The target is a rhodanese domain-containing protein from Bacteroidota, and the sequence shown may be just one domain of it. The binder is a 125-residue nanobody (VHH).

Target sequence: MKKIFLLLLPYLFCSLGCTAQKAIRMKSVEAQNFIKNNKELVIIDVRTPEEFEEGHLKGAINIDVKKSDFEEQIAKLDTSKTYLVYCRSGRRSAGAVRIMHNKNFKSLYEISDGFMGWANKGLPVEK

Starting nanobody: QVQLQESGGGTVQPGGSLKLSCSAAPESFSSLRMMGWFRQAPGQEREFVAGIFWSIGLTYYADSVKGRFTISRDNAMNAVYLQMNSVKAEDTAVYYCAASLSNSLIVRPSYFDYWGQGTQVTVSS

Predicted structure:
Amino acid sequence: MKKIFLLLLPYLFCSLGCTAQKAIRMKSVEAQNFIKNNKELVIIDVRTPEEFEEGHLKGAINIDVKKSDFEEQIAKLDTSKTYLVYCRSGRRSAGAVRIMHNKNFKSLYEISDGFMGWANKGLPVEK
Amino acid sequence: QVQLQESGGGTVQPGGSLKLSCSAAPESFSSLRMMGWFRQAPGQEREFVAGIFWSIGLTYYADSVKGRFTISRDNAMNAVYLQMNSVKAEDTAVYYCAASLSNSLIVRPSYFDYWGQGTQVTVSS
Repeated sequence: MKKIFLLLLPYLFCSLGCTAQKAIRMKSVEAQNFIKNNKELVIIDVRTPEEFEEGHLKGAINIDVKKSDFEEQIAKLDTSKTYLVYCRSGRRSAGAVRIMHNKNFKSLYEISDGFMGWANKGLPVEK
Repeated sequence: QVQLQESGGGTVQPGGSLKLSCSAAPESFSSLRMMGWFRQAPGQEREFVAGIFWSIGLTYYADSVKGRFTISRDNAMNAVYLQMNSVKAEDTAVYYCAASLSNSLIVRPSYFDYWGQGTQVTVSS
């Protein structure tokens, strides 16, 4: 009973925290299906330009979250569109979606295992 | 070499509307990733106005023009437009069309590879 209750508490807090989290998270295979079913989706790669040029998701746009002007650049986008955000492993994209949420982006999704997960699953990459 | 050609500049009253156009030869558009509009008032640096990612049509705007200006593209005409509504005296400038080979979001003039000659927009009563 205590062990089950403790497990439910983390899941319950994660669920409530996920509602307060800044984006809906999914892994790479799920994200590929999401992209196929949502042709108006905007895919944001928040890695460096160098990482992007070496390979990225088809149709992705690069906005480097580590650049000092990231918030200024992201503020220029239409906040009503649906965005799918990723980085290499998930850490940088979590920061990016927090910023976008604070700027009233209405519909945010994140690839939780990043480009590493995408490439490891052999999913399509473009240069 | 990409050559961009602007048109549609002129004089407009405060609160009025004006539409700028930018075109290039069809072959030139195959390599372009982004296009945008910049402007330069006398004694000032060239500043970003609006941009569009060519392949997906995603638009972005400077805060000073958001809600008043609209950038758009016409794939059939290989053209980019800037619809200027509710113009103000501060919109008076030479407007430049620019294009980039990069799909990275950029707003600085030094990151754009190709430029038009510029077209004057004057907001006066």

The site centres on a target strand carrying I61, N62 and I63 and a helix carrying Q73 and K76, with V42, L77 and K81 alongside. The nanobody meets it mainly through its CDR2 and CDR3 loops. Numbering is sequential along each chain, not by an antibody scheme.

All structures and binding effects here are computed, and none is measured. Each step makes one change to the working design, the best nanobody so far, and is compared with it.

## Step 1: T59K

Q: Binder T59, in CDR2, only grazes target K76 and L77. What does a lysine do here?

A: The variant ranks about level and is not kept. K59 makes no lasting contact with the target, which probably explains why the added charge matters so little.

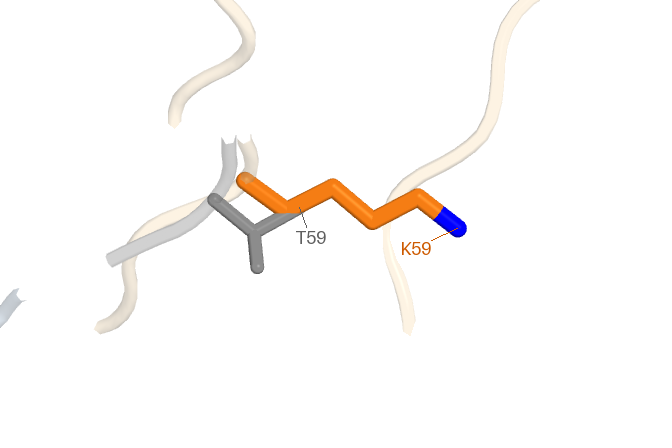
T59K, with the old side chain gray and the new one orange; target residues, blue in the close-ups, are too distant to appear here. In every panel, a dashed line is a polar contact in that particular model; the text counts only contacts that most of the models share.

## Step 2: I56L

Q: Binder I56, in CDR2, rests against target I61. How does its isomer leucine compare?

A: Predicted binding is essentially unchanged, and I56 stays. L56 leans on target V42 instead, apparently trading one hydrophobic contact for a similar one.

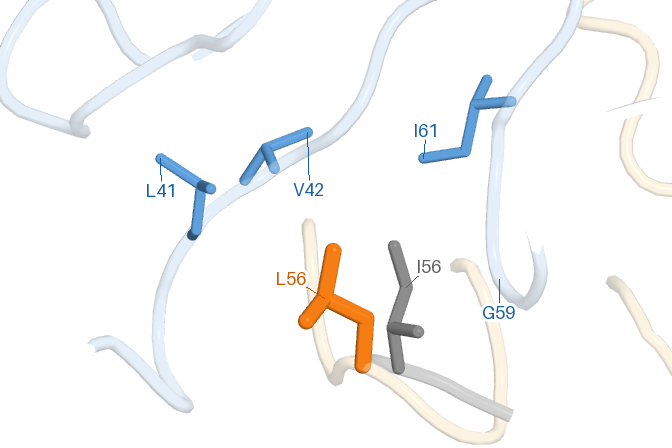
I56L beside target L41, V42, G59 and I61.

## Step 3: N103H

Q: Binder N103, in CDR3, hydrogen-bonds to the backbone of target A60, while its own backbone pairs with that of target N62. What follows from histidine?

A: The change is predicted to impair binding and is dropped. The variant cannot be placed reliably on the target. A rigid ring may not reproduce the hydrogen-bond geometry of the smaller amide.

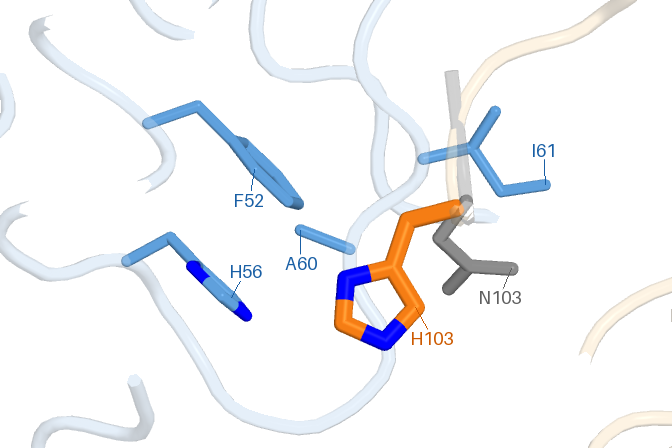
N103H with target F52, H56, A60 and I61.

## Step 4: L105R

Q: Binder L105, in CDR3, lies against target I63, Q73 and L77 and shares a backbone hydrogen bond with N62. How does arginine fare?

A: It is expected to reduce affinity, so L105 stays. The binding geometry becomes uncertain, plausibly because a long, charged side chain is costly to bury in this largely hydrophobic spot.

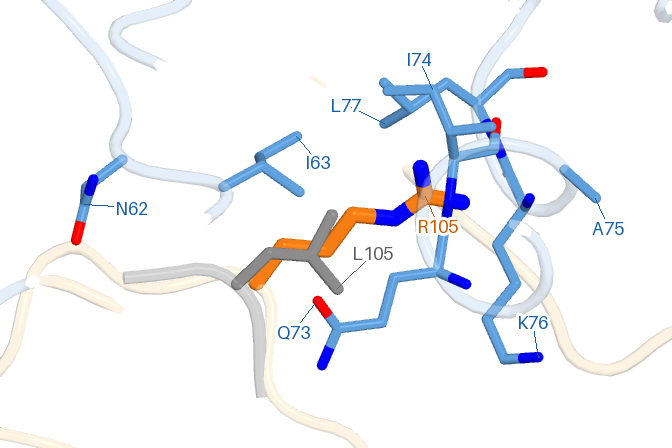
L105R laid onto the working design's pose, near target N62, I63, Q73, K76 and L77.

## Step 5: F53Y

Q: The ring of binder F53, in CDR2, sits on target I61. What happens when tyrosine adds a hydroxyl?

A: The variant ranks lower and is set aside. No dependable model of the complex emerges. The hydroxyl may crowd the contact or lose water without finding a hydrogen-bond partner.

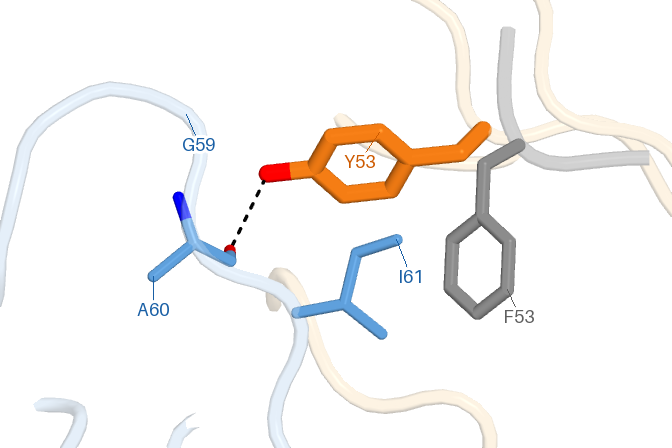
F53Y next to target G59, A60 and I61.

## Step 6: N103T

Q: Binder N103 links to the target backbone at A60 and N62. What is the effect of threonine, another small polar residue?

A: Threonine is predicted to impair binding, and N103 remains. Its contacts are unresolved, but its hydroxyl sits closer to the main chain than the amide does and may fall short of A60.

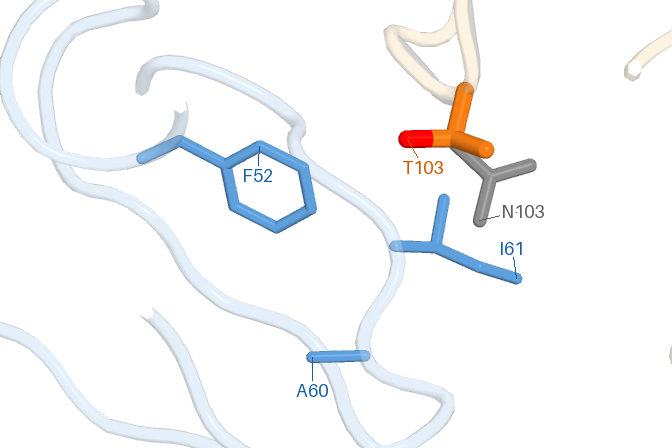
N103T with target F52, A60 and I61.

## Step 7: N103V

Q: Valine resembles threonine in shape but is nonpolar. How does it do in place of binder N103, the partner of target A60 and N62?

A: It ranks lower than the working design and is discarded. The model gives no trustworthy placement. Valine's side chain cannot hydrogen-bond to A60, a likely part of the cost.

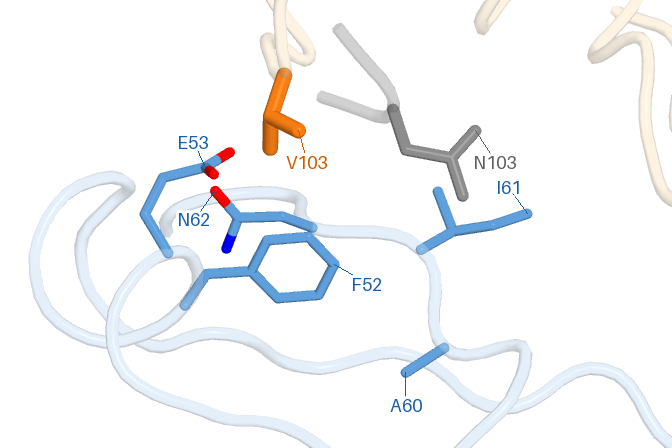
N103V laid onto the working design's pose, near target F52, E53, A60, I61 and N62.

## Step 8: L58A

Q: Binder L58, in CDR2, contacts target V42, L77 and K81. What does alanine do there?

A: Affinity is expected to fall, so L58 is retained. How the variant sits is unclear, but a methyl group is probably too small to cover the nonpolar surface that leucine spans.

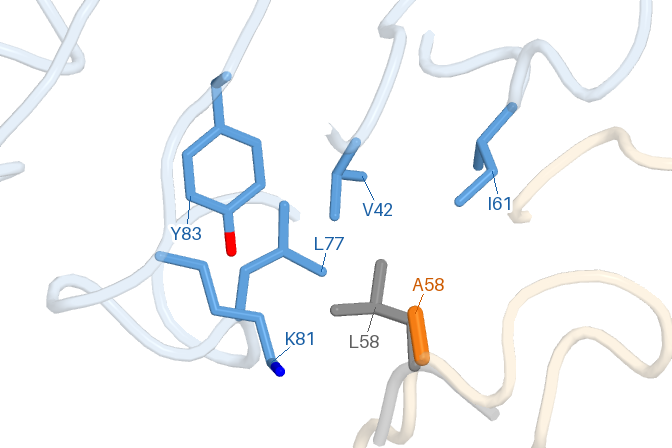
L58A among target V42, I61, L77, K81 and Y83.

## Step 9: N103Y

Q: Tyrosine has both an aromatic ring and a hydroxyl. What if it replaces binder N103, which bonds to target A60 and N62?

A: This change is predicted to impair binding and is not adopted. Again no reliable arrangement is found. Since histidine, threonine, valine and tyrosine all rank below asparagine, the position seems to need the amide's particular size and hydrogen-bond geometry.

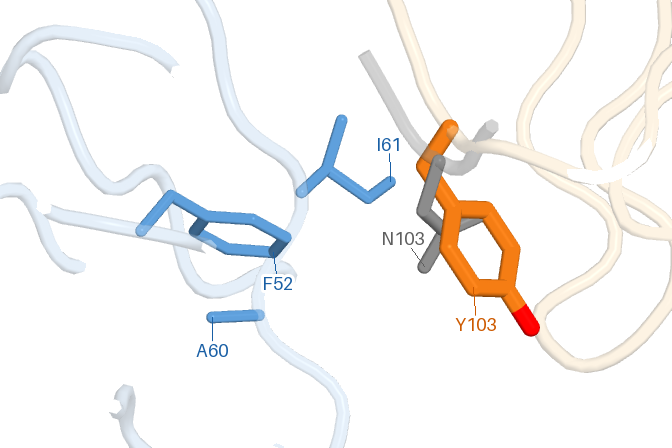
N103Y laid onto the working design's pose, near target F52, A60 and I61.

## Step 10: I106T

Q: Binder I106, in CDR3, has no persistent contact with the target. What comes of making it threonine?

A: The change is expected to enhance affinity, and I106T enters the working design. T106 just brushes target Q73, and binder S104 now fits against target N62. A smaller, more polar residue may help the loop settle, although these modest contacts do not fully explain the gain.

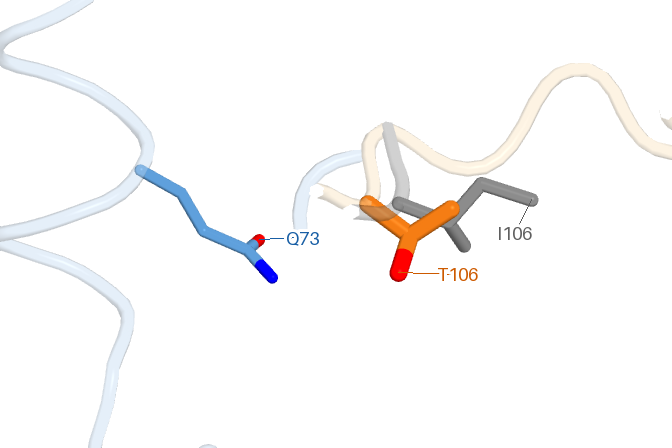
I106T near target Q73.

## Step 11: V107T

Q: Binder V107, in CDR3, leans on target K76. What happens when threonine swaps a methyl for a hydroxyl?

A: The variant ranks higher, so V107T is carried forward with I106T. T107 keeps the K76 contact and also touches and hydrogen-bonds to target Q73. The likely benefit is a new polar interaction with almost no change in shape.

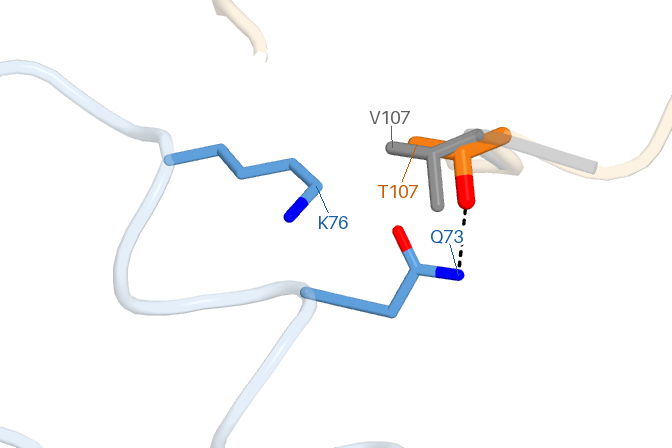
V107T with target Q73 and K76.

## Step 12: F53I

Q: Binder F53 covers target I61. How does isoleucine, hydrophobic but not aromatic, compare?

A: It is expected to reduce affinity sharply, and F53 stays. The complex can no longer be modelled with confidence. Together with F53Y, this suggests that the site prefers a broad, flat ring without a polar tip.

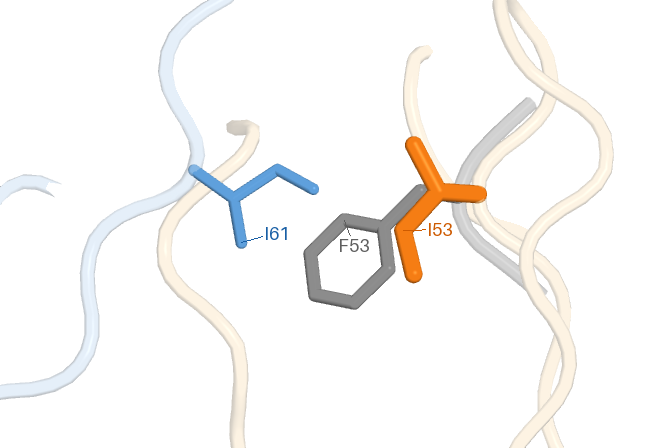
F53I beside target I61.

## Step 13: Y60S

Q: Binder Y60, in CDR2, lies along target K76. What is the result with serine?

A: The variant ranks far lower and is rejected. S60 hydrogen-bonds to target D69, and the nanobody shifts. Binder L58 leaves target V42 and K81 and meets K76, while binder T59 gains a backbone hydrogen bond to K76. Binder K66 trades its bond to the target A75 backbone for a salt bridge with target E72. The new polar links apparently cannot repay the loss of the ring and of L58's original packing.

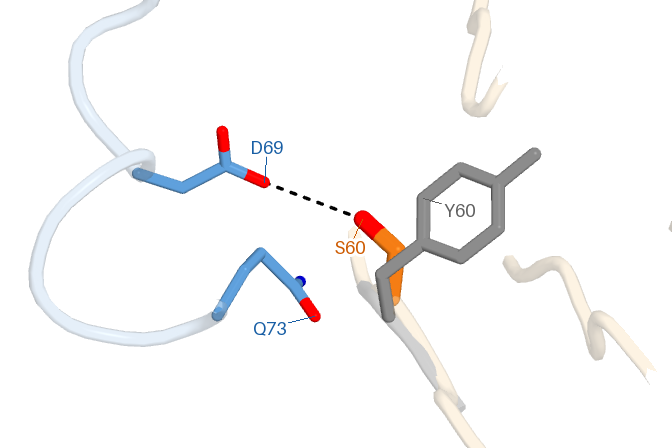
Y60S, with the earlier binder laid onto the new pose, near target D69 and Q73.

## Step 14: L105I

Q: Binder L105 touches target I63, Q73 and L77 and pairs with the N62 backbone. What does isoleucine do in its place?

A: It is predicted to impair binding severely, so leucine is kept. The new contacts cannot be assigned reliably. Branching next to the main chain may spoil both the fit and the backbone pairing. With arginine also disfavored, shape appears to matter as well as hydrophobicity.

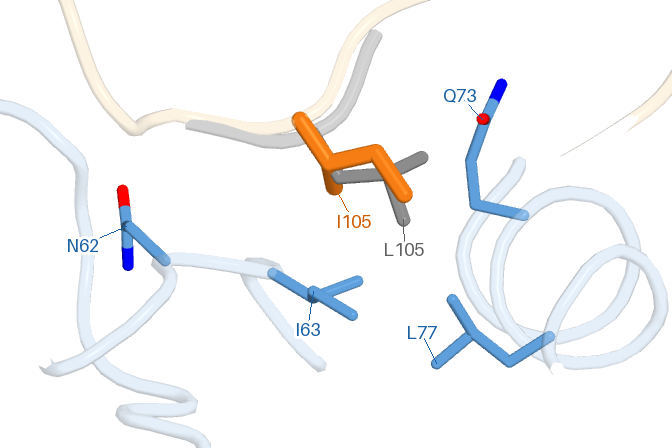
L105I with target N62, I63, Q73 and L77.

## Step 15: I56M

Q: In the current working design, binder I56 only skims target V42, G59 and I61. How does the longer methionine fare?

A: It ranks lower and is not kept. M56 presses more closely on those same residues, but binder K66 loses contact with target K76, and binder S104 no longer nestles against target N62. Those losses, or the cost of ordering a flexible chain, may outweigh the local gain. The more compact leucine, by contrast, is tolerated in step 2.

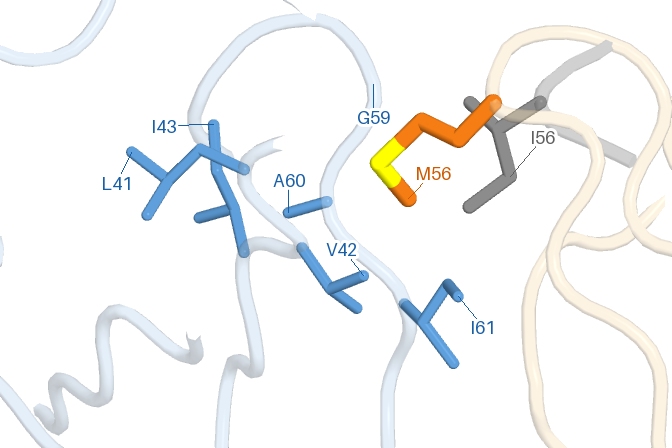
I56M among target L41, V42, I43, G59, A60 and I61.

## Step 16: S104V

Q: Binder S104, in CDR3, rests against target N62 and hydrogen-bonds to it. What happens with valine?

A: The change is predicted to improve binding, and S104V joins the working design. V104 touches N62 only lightly. Elsewhere, binder I56 settles on target V42, and binder N103 recovers its hydrogen bond to target A60, which had lapsed, while losing contact with target F52. Binder K66 lets go of target A75 and K76. Valine may favor an extended backbone beside the target strand, but these mixed contacts give no clear explanation.

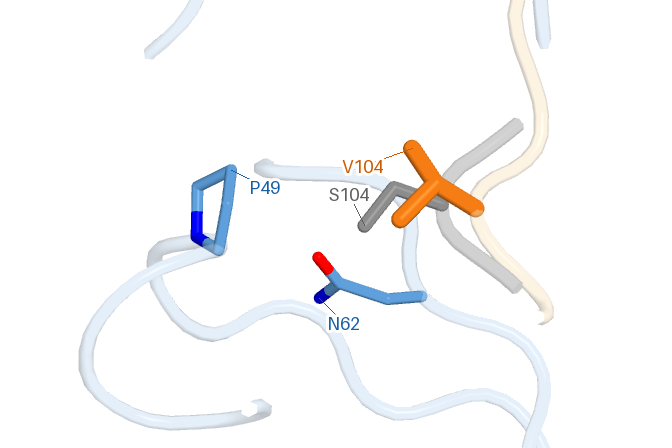
S104V near target P49 and N62.

## Step 17: R108K

Q: Binder R108, in CDR3, sits close to target K67, which is also positive. What does lysine change?

A: Expected affinity is about the same, and R108 stays. K108 grazes target D69, and binder N103 regains contact with target F52. Keeping the positive charge probably leaves the electrostatics much as they are.

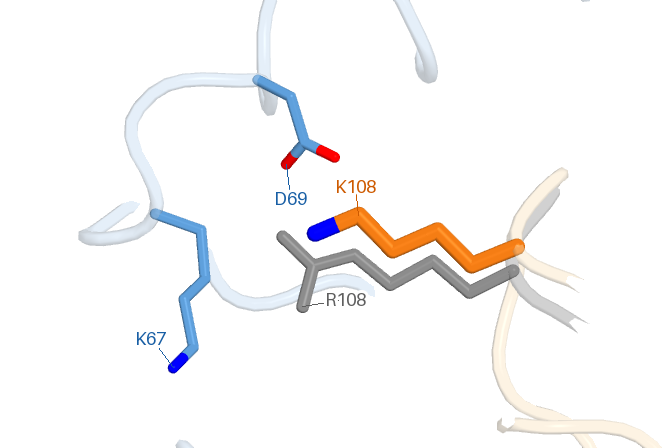
R108K with target K67 and D69.

## The resulting design

The best design combines I106T, V107T and S104V, all in CDR3. It ranks far higher than the starting nanobody, and its interface is predicted with moderate confidence.

Final sequence: QVQLQESGGGTVQPGGSLKLSCSAAPESFSSLRMMGWFRQAPGQEREFVAGIFWSIGLTYYADSVKGRFTISRDNAMNAVYLQMNSVKAEDTAVYYCAASLSNVLTTRPSYFDYWGQGTQVTVSS

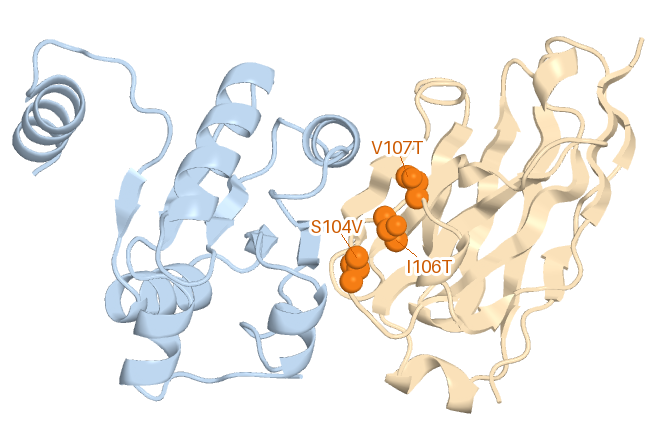
The final complex, with the target pale blue, the binder pale orange and the side chains changed by S104V, I106T and V107T as orange spheres.

## What this target wants

The predictions favor a CDR3 that pairs with the target backbone at N62 through binder positions 103 and 105. Asparagine suits 103, where it reaches the target A60 backbone, and leucine suits 105, against target I63, Q73 and L77. In CDR2, they favor substantial hydrophobic or aromatic side chains: binder F53 on target I61, binder L58 on target V42, L77 and K81, and binder Y60 along target K76. Binder position 56 accepts isoleucine or leucine.

The predicted gains lie next to these anchors. Valine is preferred to serine at binder 104, threonine to isoleucine at 106, and threonine to valine at 107, where it bonds to target Q73 while still touching K76. Lysine at binder 59 or 108 makes little difference.

The predictions argue against shrinking binder L58 or Y60, replacing N103, putting tyrosine or isoleucine at 53, putting arginine or isoleucine at 105, or lengthening 56 to methionine. At the anchors even a close chemical relative can be costly, and a new contact is worth judging by what happens to the rest of the interface.